The target was ribosomal RNA small subunit methyltransferase H from the Bacteroidota/Chlorobiota group, an enzyme that methylates 16S ribosomal RNA. Its site comprised a short strand, a helix and the adjoining loops. All structures and binding effects described here came from computational models of the interface, and none was measured.

Target sequence: MTNNNSYHEPIMLSECINGLKINPTGTYVDVTFGGGGHSRAIYEKLDSQGQLIAFDHDKDAKENIWEASNFKLIESNFQYIKNHLKFLEINYVDGIIADLGVSSHQLNEKKRGFSIRYESKLDMRMNQNSETSAENIINDYNDIDLLKIFQNYGEIFNAKKLVDKIQSARESKRIQTTKELLDIIKHCAPKNKEYKYFAKVFQALRIETNNELIALENLLYQCEQVMKKGGRLVVISYHSLEDRLIKNYMKRGSISGEIKKDFFGNILKPFKEINRKPLKASEEELKKNNRSRSAKLRIAERNG

Starting binder, a 76-residue minibinder: MKKYTFEEAIDIFYELGKKQLKKDGIKTKKSRLSIALFRASLYADSGGVLSKKEIKNYKKTLKIFEKEEDSEVEIP

This is the structural model for those sequences.
């Protein structure tokens, strides 16, 4: 078993495992295998009748698997959970865990474009087989679509000025690296807050490149369809936009927050919130793991 | 799009399904149709990767496979 430092320790491990209320004979899914920390802790609670199915589209995740007849890692996007479970003849699962956001492995990759700190190709694809990179978004999207992603995903206060600068620059030369992009947009940033501005721009590009919000919506819908009554959904998010969508879904039954009611006025929703406020990492974990600073944990239970 | 007979389309999706299952580490004795259905379902549910027109076409293909309907199938 390798002591691989490419993957960080699992975030809020105890809280996640407690939230799942693991039944040793149950079926559990980890949709974000990564370093395998959450998965391994789940597996340690299972007996020979239980099973664990993990998903990760990153080929490097295979470095963290172990041999067991009741454990599988599927190299696939988590939007295909229902398809794989149906094929494996698994009708319902007892719990699902999702640790959303950019894995620490991908942040350490200098050539993948995720970090403001390193000059690299403007890529940001978590799935390198995907057709659309951050470079394609910056150079090939029209102004209206760029404005939408910077306003909606980046919450950029001067998104029109930002888009105008990008448009002007890309007419002269295709923008291909993170440094080129930063040089173009640096004058759009407020004085003394450049890093925060750049982070929001990169966040917007990352979300669009990976269809993160569409994928999240699809994940939540599939969980609704494959989870057993009383089953536990445990989700860790790392920015306010993700958390808001998860909160809306768990509390109101839709990511938009729209409420539907039956004839008796009861809210029609597939889940019941276990915690109304997101759980945050303990002070002890915050000292040991910087990634945990923005982590928010929500737990819900599948209604019957 | 190119038109295929039902049996030709099943063969295409079966071969693609075998490759996907090997990649995923899944060993199975399931039928040719079951494996083809699996692969077609992945295409039909590929929101964000395929165009809306392609997804609609693969959803139609999936229904043909599910009903074992001997009909022509269009594959991009």
């Amino acid at each position: 078993m390798t002591n691989n430092n490419s993957y960080h320790e699992p975030i809020m491990l105890s809280e996640c495992i407690n939230g799942l209320k693991i039944n040793p004979t149950g079926t559990y899914v980890d949709v974000t295998f990564g370093g395998g920390g959450h998965s391994r802790a789940i597996y340690e609670k299972l007996d020979s009748q239980g099973q664990l199915i993990a998903f990760d589209h990153d080929k490097d995740a295979k470095e963290n698997i172990w041999e067991a007849s009741n454990f599988k890692l599927i190299e696939s996007n988590f939007q295909y959970i229902k398809n794989h479970l149906k094929f494996l003849e698994i009708n319902y699962v007892d719990g699902i865990i999702a640790d959303l956001g950019v894995s620490s492995h991908q942040l350490n990759e200098k050539k993948r474009g995720f970090s403001i700190r390193y000059e690299s190709k403007l890529d940001m694809r978590m799935n390198q087989n995907s057709e659309t990179s951050a470079e394609n978004i910056i150079n090939d999207y029209n102004d209206i679509d760029l404005l939408k992603i910077f306003q909606n995903y980046g919450e950029i206060f001067n998104a029109k000025k930002l888009v105008d600068k990008i448009q002007s620059a890309r007419e002269s030369k295709r923008i291909q690296t993170t440094k080129e992009l930063l040089d173009i947009i640096k004058h759009c940033a407020p004085k003394n807050k450049e890093y925060k501005y750049f982070a929001k721009v990169f966040q917007a590009l990352r979300i669009e490149t990976n269809n993160e919000l569409i994928a999240l919506e699809n994940l939540l819908y599939q969980c609704e369809q494959v989870m057993k009554k009383g089953g536990r959904l445990v989700v860790i998010s790392y920015h306010s936009l993700e958390d808001r969508l998860i909160k809306n879904y768990m509390k109101r039954g839709s990511i938009s927050g729209e409420i539907k009611k039956d004839f008796f006025g009861n809210i029609l929703k597939p889940f019941k919130e276990i915690n109304r406020k997101p759980l945050k990492a303990s002070e002890e974990e915050l000292k040991k793991n910087n990634r945990s600073r923005s982590a928010k944990l929500r737990i819900a239970e599948r209604n019957g | 799009m190119k038109k295929y007979t039902f049996e030709e389309a099943i063969d295409i999706f079966y071969e693609l399904g075998k490759k996907q299952l090997k990649k995923d580490g899944i060993k199975t004795k399931k039928s040719r149709l079951s494996i083809a259905l699996f692969r077609a379902s992945l295409y039909a549910d590929s929101g964000g990767v395929l165009s809306k027109k392609e997804i609609k076409n693969y959803k139609k293909t999936l229904k043909i496979f599910e009903k074992e309907e001997d009909s022509e199938v269009e594959i991009p």

The binder's first helix met the target's strand at Ile74 and Glu75, while its second lay against the target's Tyr80, Asn83, His84 and Phe87. Each candidate was made from, and compared with, the best design so far, called the reference.

The first candidate, Ser46Glu, replaced a binder loop serine that hydrogen-bonded to the target's Tyr80. It was a poorer predicted binder, and no reliable pose emerged. A longer, charged side chain may have been unable to reproduce this short-range bond.

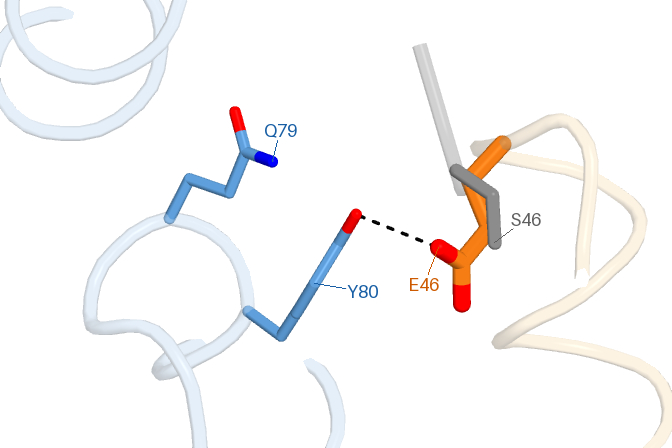
Ser46Glu near the target's Gln79 and Tyr80, with the old side chain in gray, the new one in orange and target residues in blue. Here and below, any dashes link polar atoms that lie close in one sampled model; the discussion ignores those that don't recur across predictions.

Lys23Ser + Asp24Leu altered the first helix, where the lysine rested against the target's Glu75 and the aspartate touched Ile74 and hydrogen-bonded to His84. The pair was expected to reduce affinity, and the binder's placement became uncertain. Leucine cannot hydrogen-bond through its side chain and serine lacks lysine's reach, so either loss could have mattered.

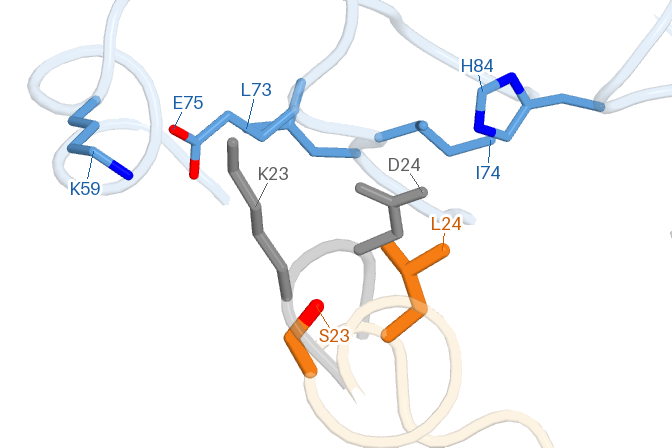
Lys23Ser + Asp24Leu, laid onto the reference pose, near the target's Ile74, Glu75 and His84.

In Lys23Gln + Thr28Val + Ser41His, the original residues respectively touched the target's Glu75, grazed Phe87 and hydrogen-bonded to Asn83. This candidate was predicted to bind more weakly. Its pose was unresolved, although a histidine ring could plausibly have crowded the space beside Asn83.

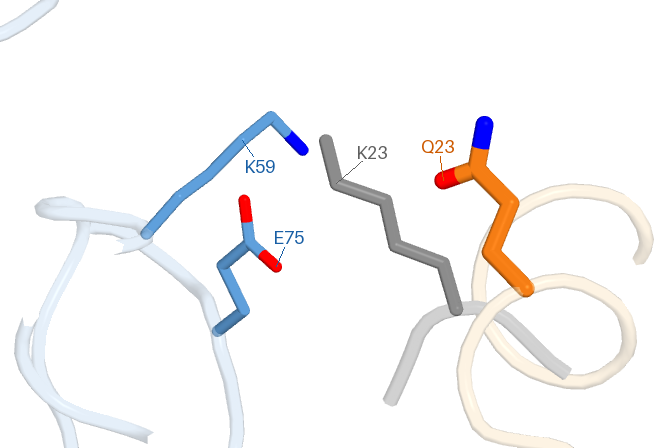
Lys23Gln, laid onto the reference pose, near the target's Lys59 and Glu75.

Asp24Glu + Lys30Leu + Phe38Tyr lengthened the acid bonded to the target's His84, replaced a lysine that touched Phe87 and formed a salt bridge with Glu89, and added a hydroxyl to the ring contacting His84 and Phe87. The combination was predicted to be harmful and gave no dependable complex. Leucine could not supply the salt bridge, but the three effects were inseparable.

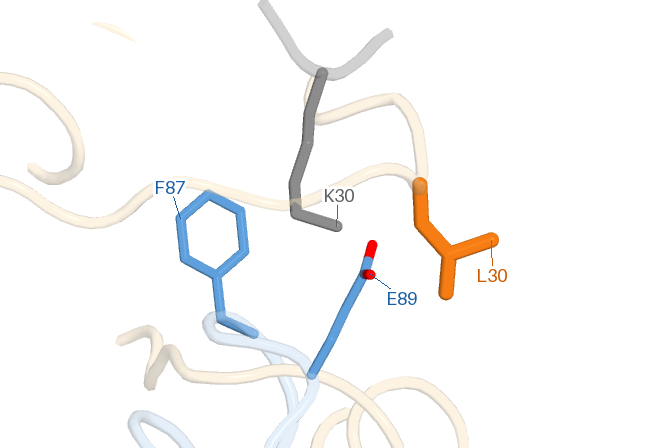
Lys30Leu, laid onto the reference pose, near the target's Phe87 and Glu89.

Thr28Val + Phe38Gln + Asp45Leu changed the threonine at the edge of the target's Phe87, the same binder phenylalanine, and an aspartate that touched Tyr80 and hydrogen-bonded to Asn83. A weaker binder was expected, and the model could not place it with confidence. Exchanging an aromatic for a polar group and an acid for a hydrocarbon may have mismatched both surfaces.

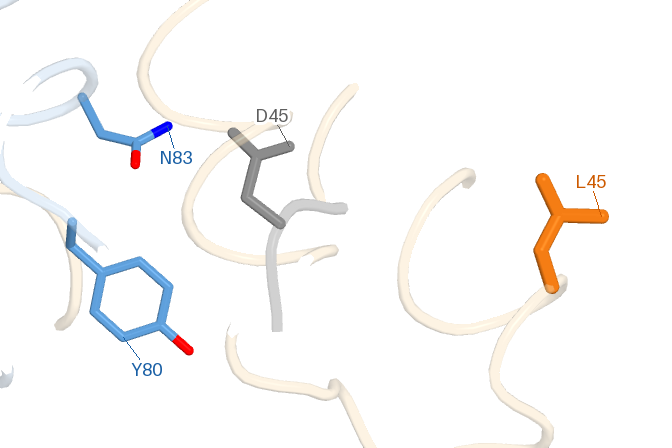
Asp45Leu, laid onto the reference pose, near the target's Tyr80 and Asn83.

Ile35Leu + Phe38Leu + Leu42Phe rearranged the hydrophobic face of the second helix, which ran from the target's Phe87 past His84 to Asn83 and Tyr80. The result was a poorer predicted binder without a well-defined pose. All three positions stayed nonpolar, suggesting that shape mattered as well as hydrophobicity.

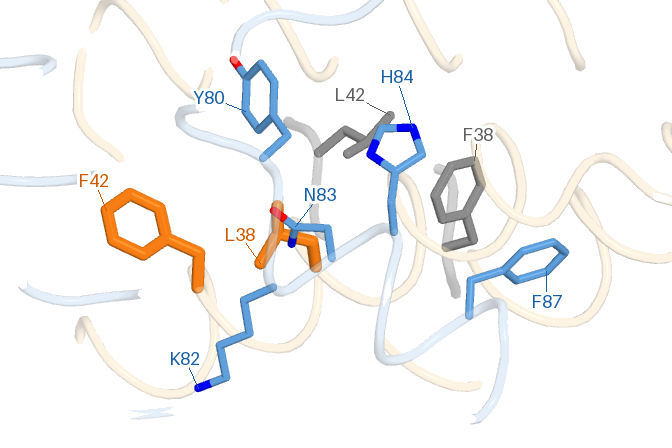
Phe38Leu and Leu42Phe, laid onto the reference pose, near the target's Tyr80, Asn83, His84 and Phe87.

Leu21Ile + Ile35Ala edited two side chains that both leaned on the target's Phe87. Affinity was expected to fall, and no trustworthy arrangement was found. Altered branching and a much shorter side chain may have loosened the enclosure around that ring.

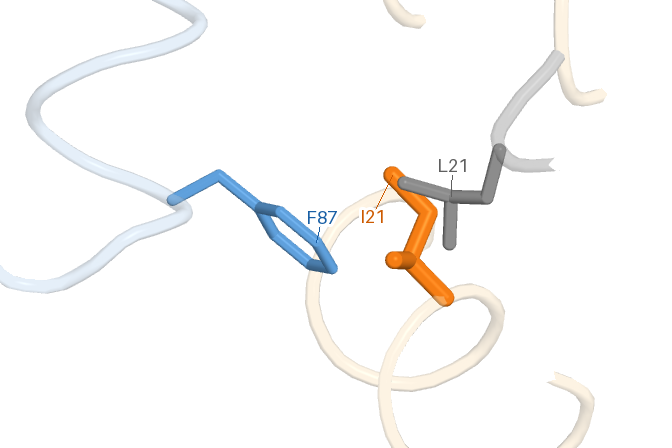
Leu21Ile, laid onto the reference pose, beside the target's Phe87.

Asp24Glu + Leu50Tyr + Ile64Lys combined the longer acid, at the position touching the target's Ile74 and His84, with edits to two residues lacking stable target contacts. This candidate was predicted to bind far more tightly and became the reference, carrying all three edits forward. Glu24 retained the contacts with Ile74 and His84, reached the target's Glu75 and Ser76, hydrogen-bonded to Ser76, and formed a backbone-to-backbone hydrogen bond with Glu75. Elsewhere, the binder's Ser41 gained a backbone hydrogen bond to the target's Asn83, and its Glu66 a salt bridge with the target's Lys86, while Lys30 lost its close packing with Glu89.

The extra methylene probably let the acid span Ser76 and His84. Glu24 cannot take sole credit, however: it had also appeared in a poorer candidate, and Tyr50 and Lys64, though making no lasting target contact, may have acted through the binder's fold.

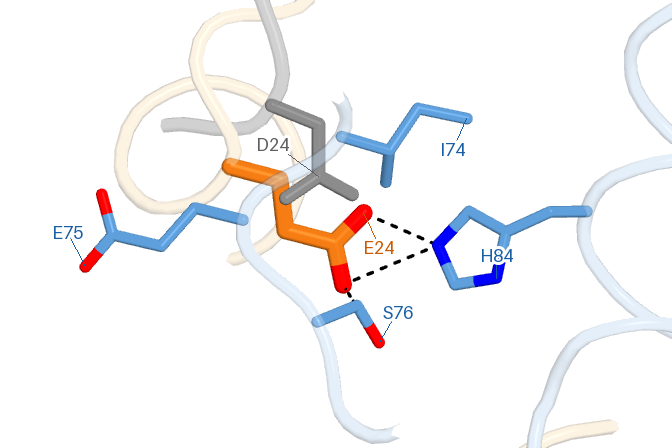
Asp24Glu beside the target's Ile74, Glu75, Ser76 and His84.

Gly48Asp put an acid on a loop position that had no persistent contact with the target. It was expected to be a much weaker binder, and its pose was unreliable. The contacts offered no explanation, though replacing a flexible glycine can strain a loop.

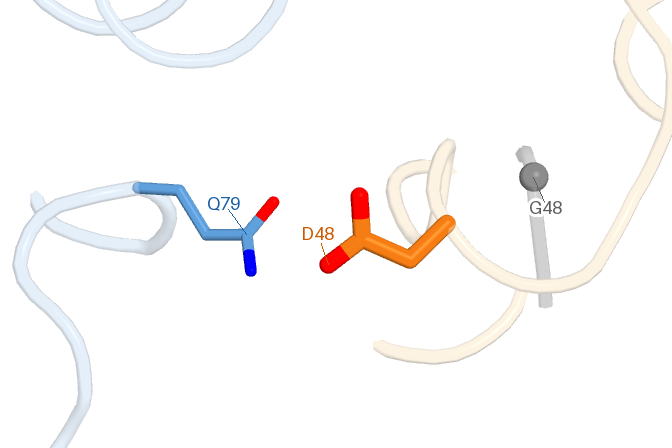
Gly48Asp near the target's Gln79.

Phe38Tyr, now alone, modified the ring seated against the target's Asn83, His84 and Phe87. This edit was predicted to be very harmful, leaving no credible pose. Since only a hydroxyl had been added, the pocket probably lacked either room or a bonding partner for it.

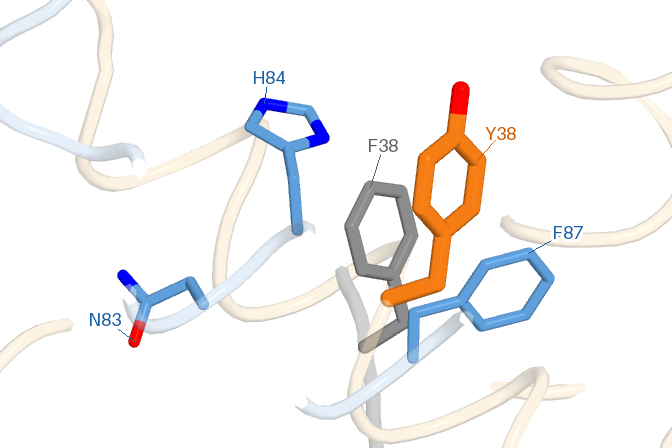
Phe38Tyr among the target's Asn83, His84 and Phe87.

Glu24Phe + Thr28Asn + Glu66Asn replaced the acid bonded to the target's Ser76 and His84, a threonine now resting on Phe87, and the salt-bridge partner of Lys86. The set was expected to reduce affinity sharply. No binding mode was clear, and the loss of both carboxylates was a plausible cause.

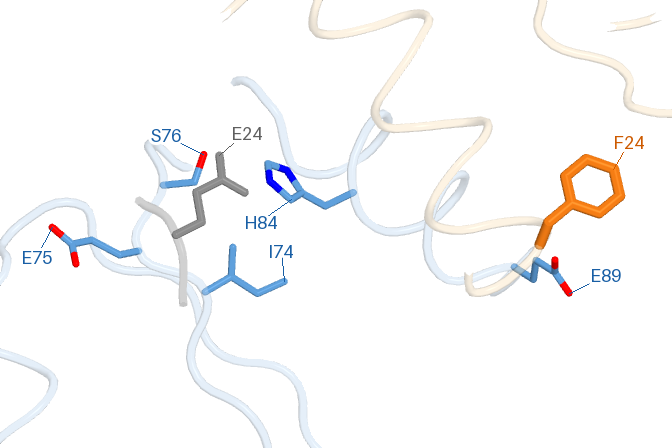
Glu24Phe, laid onto the reference pose, near the target's Ile74, Glu75, Ser76 and His84.

Thr28Val + Phe38Met changed two neighbours of the target's Phe87, the second of which also touched Asn83 and His84. The candidate was a far poorer predicted binder and could not be positioned reliably. Flexible methionine may have substituted badly for a flat ring, although the valine could also have contributed.

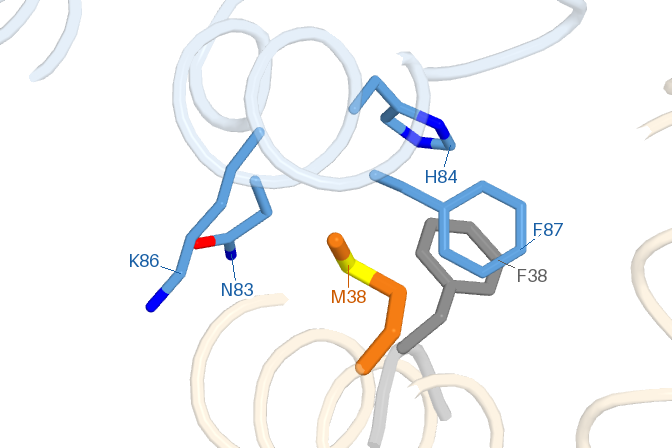
Phe38Met near the target's Asn83, His84, Lys86 and Phe87.

Glu24Asn + Ser34Thr + Ser41Thr shortened and neutralised the partner of the target's Ser76 and His84, and added a methyl to two serines, one brushing Phe87 and the other bonded to Asn83. Much weaker binding was predicted, with the pose in doubt. Asparagine may have fallen short of its partners, or threonine may have crowded Asn83.

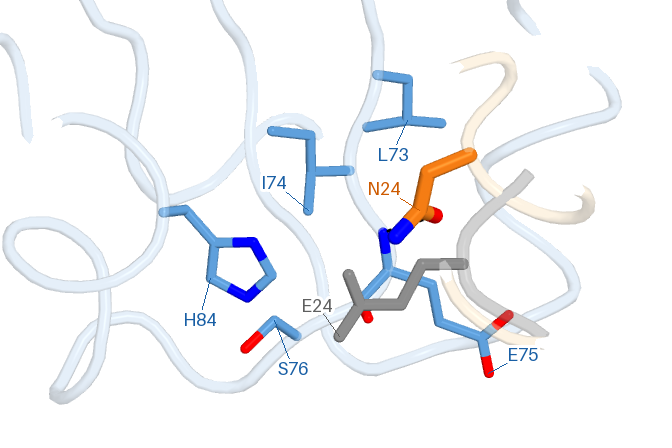
Glu24Asn near the target's Ile74, Glu75, Ser76 and His84.

Lys23Leu + Ile26Phe + Ser41Asn involved a lysine now only skimming the target's Glu75, an isoleucine against Ile74, and the serine bonded to Asn83. These edits were predicted to be strongly harmful and yielded no convincing complex. The larger side chains at positions 26 and 41 may not have fitted.

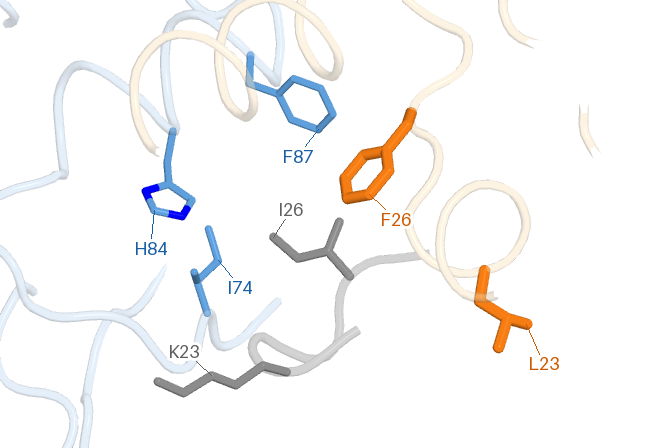
Lys23Leu and Ile26Phe, laid onto the reference pose, near the target's Ile74, His84 and Phe87.

Leu37Lys + Asn57Thr altered the second and third helices at positions with no sustained target contact. The pair was expected to enhance affinity, and this candidate became the reference. Neither new residue engaged the target steadily, so the contacts did not explain the gain; an effect on the binder's own structure was possible.

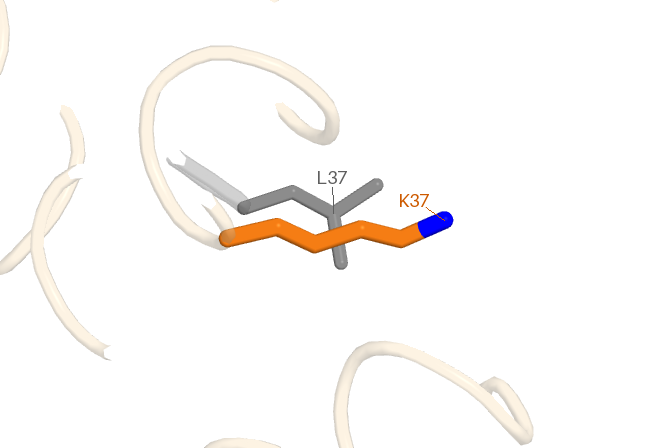
Leu37Lys, with no target residue close enough to be drawn.

Lys23Asn + Glu24Phe + Leu42His replaced the lysine near the target's Glu75, the acid bonded to Ser76 and His84, and a leucine against Tyr80 and Asn83. The candidate was predicted to bind far more weakly, with no settled pose. Phenylalanine could not make the acid's side-chain hydrogen bonds, and polar histidine may have been ill suited to the leucine's place.

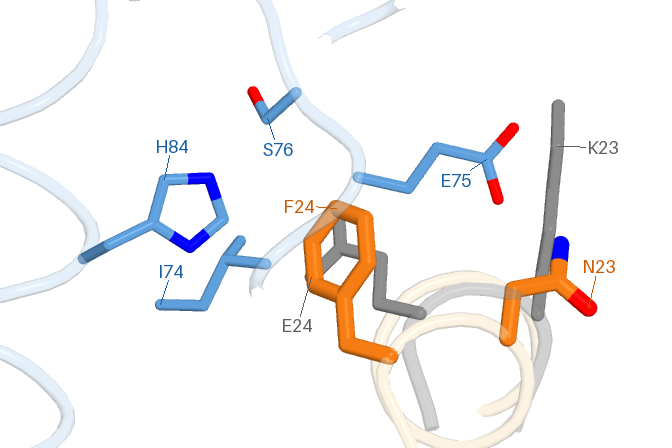
Lys23Asn and Glu24Phe near the target's Ile74, Glu75, Ser76 and His84.

Gly48Asp returned to the loop glycine, still without a stable target contact, in a reference that now carried Lys37 and Thr57. This time the edit was predicted to be helpful, and it was kept. Asp48 hydrogen-bonded to the target's Gln79, whose amide is a natural partner for a carboxylate. The reversal suggested that the bond depended on the surrounding design, perhaps through loop positioning, though the contacts did not reveal how.

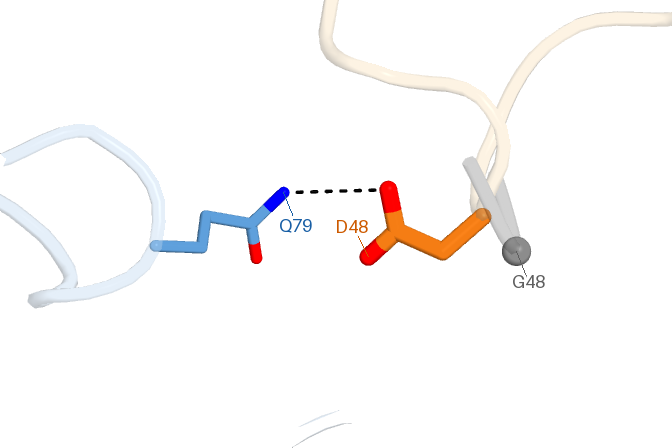
Gly48Asp beside the target's Gln79.

That candidate was the best overall. Carrying Asp24Glu + Leu37Lys + Gly48Asp + Leu50Tyr + Asn57Thr + Ile64Lys, it was a far better predicted binder than the starting design, and its interface was modelled with confidence.

Final binder: MKKYTFEEAIDIFYELGKKQLKKEGIKTKKSRLSIAKFRASLYADSGDVYSKKEIKTYKKTLKKFEKEEDSEVEIP

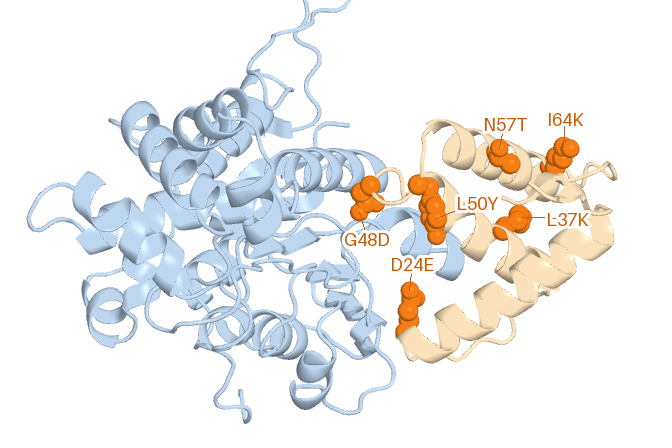
The final complex, with the target in pale blue, the binder in pale orange and side chains differing from the start as orange spheres.

Taken together, the predictions favored a closely fitted, largely nonpolar cradle for the target's Phe87, formed by the binder's Leu21, Thr28, Ile35 and Phe38, with Ile26 against the target's Ile74 and Leu42 against its Tyr80. Around this core they favored polar side chains of suitable reach: glutamate at binder position 24 for the target's Ser76 and His84, a small serine at 41 and aspartate at 45 for Asn83, and serine at 46 for Tyr80. The binder's Lys30 and Glu66 supplied opposite charges for the target's Glu89 and Lys86, while aspartate at 48, facing Gln79, was favored only once Lys37 and Thr57 were present.

The clearest edits to avoid were Phe38Tyr and Ser46Glu, each predicted to be harmful alone. The predictions also disfavored candidates with any other tested replacement for Phe38, a non-acidic residue at 24, a larger residue at 41, or a residue lacking the charge at 30 or 66, although those warnings rested on combined edits.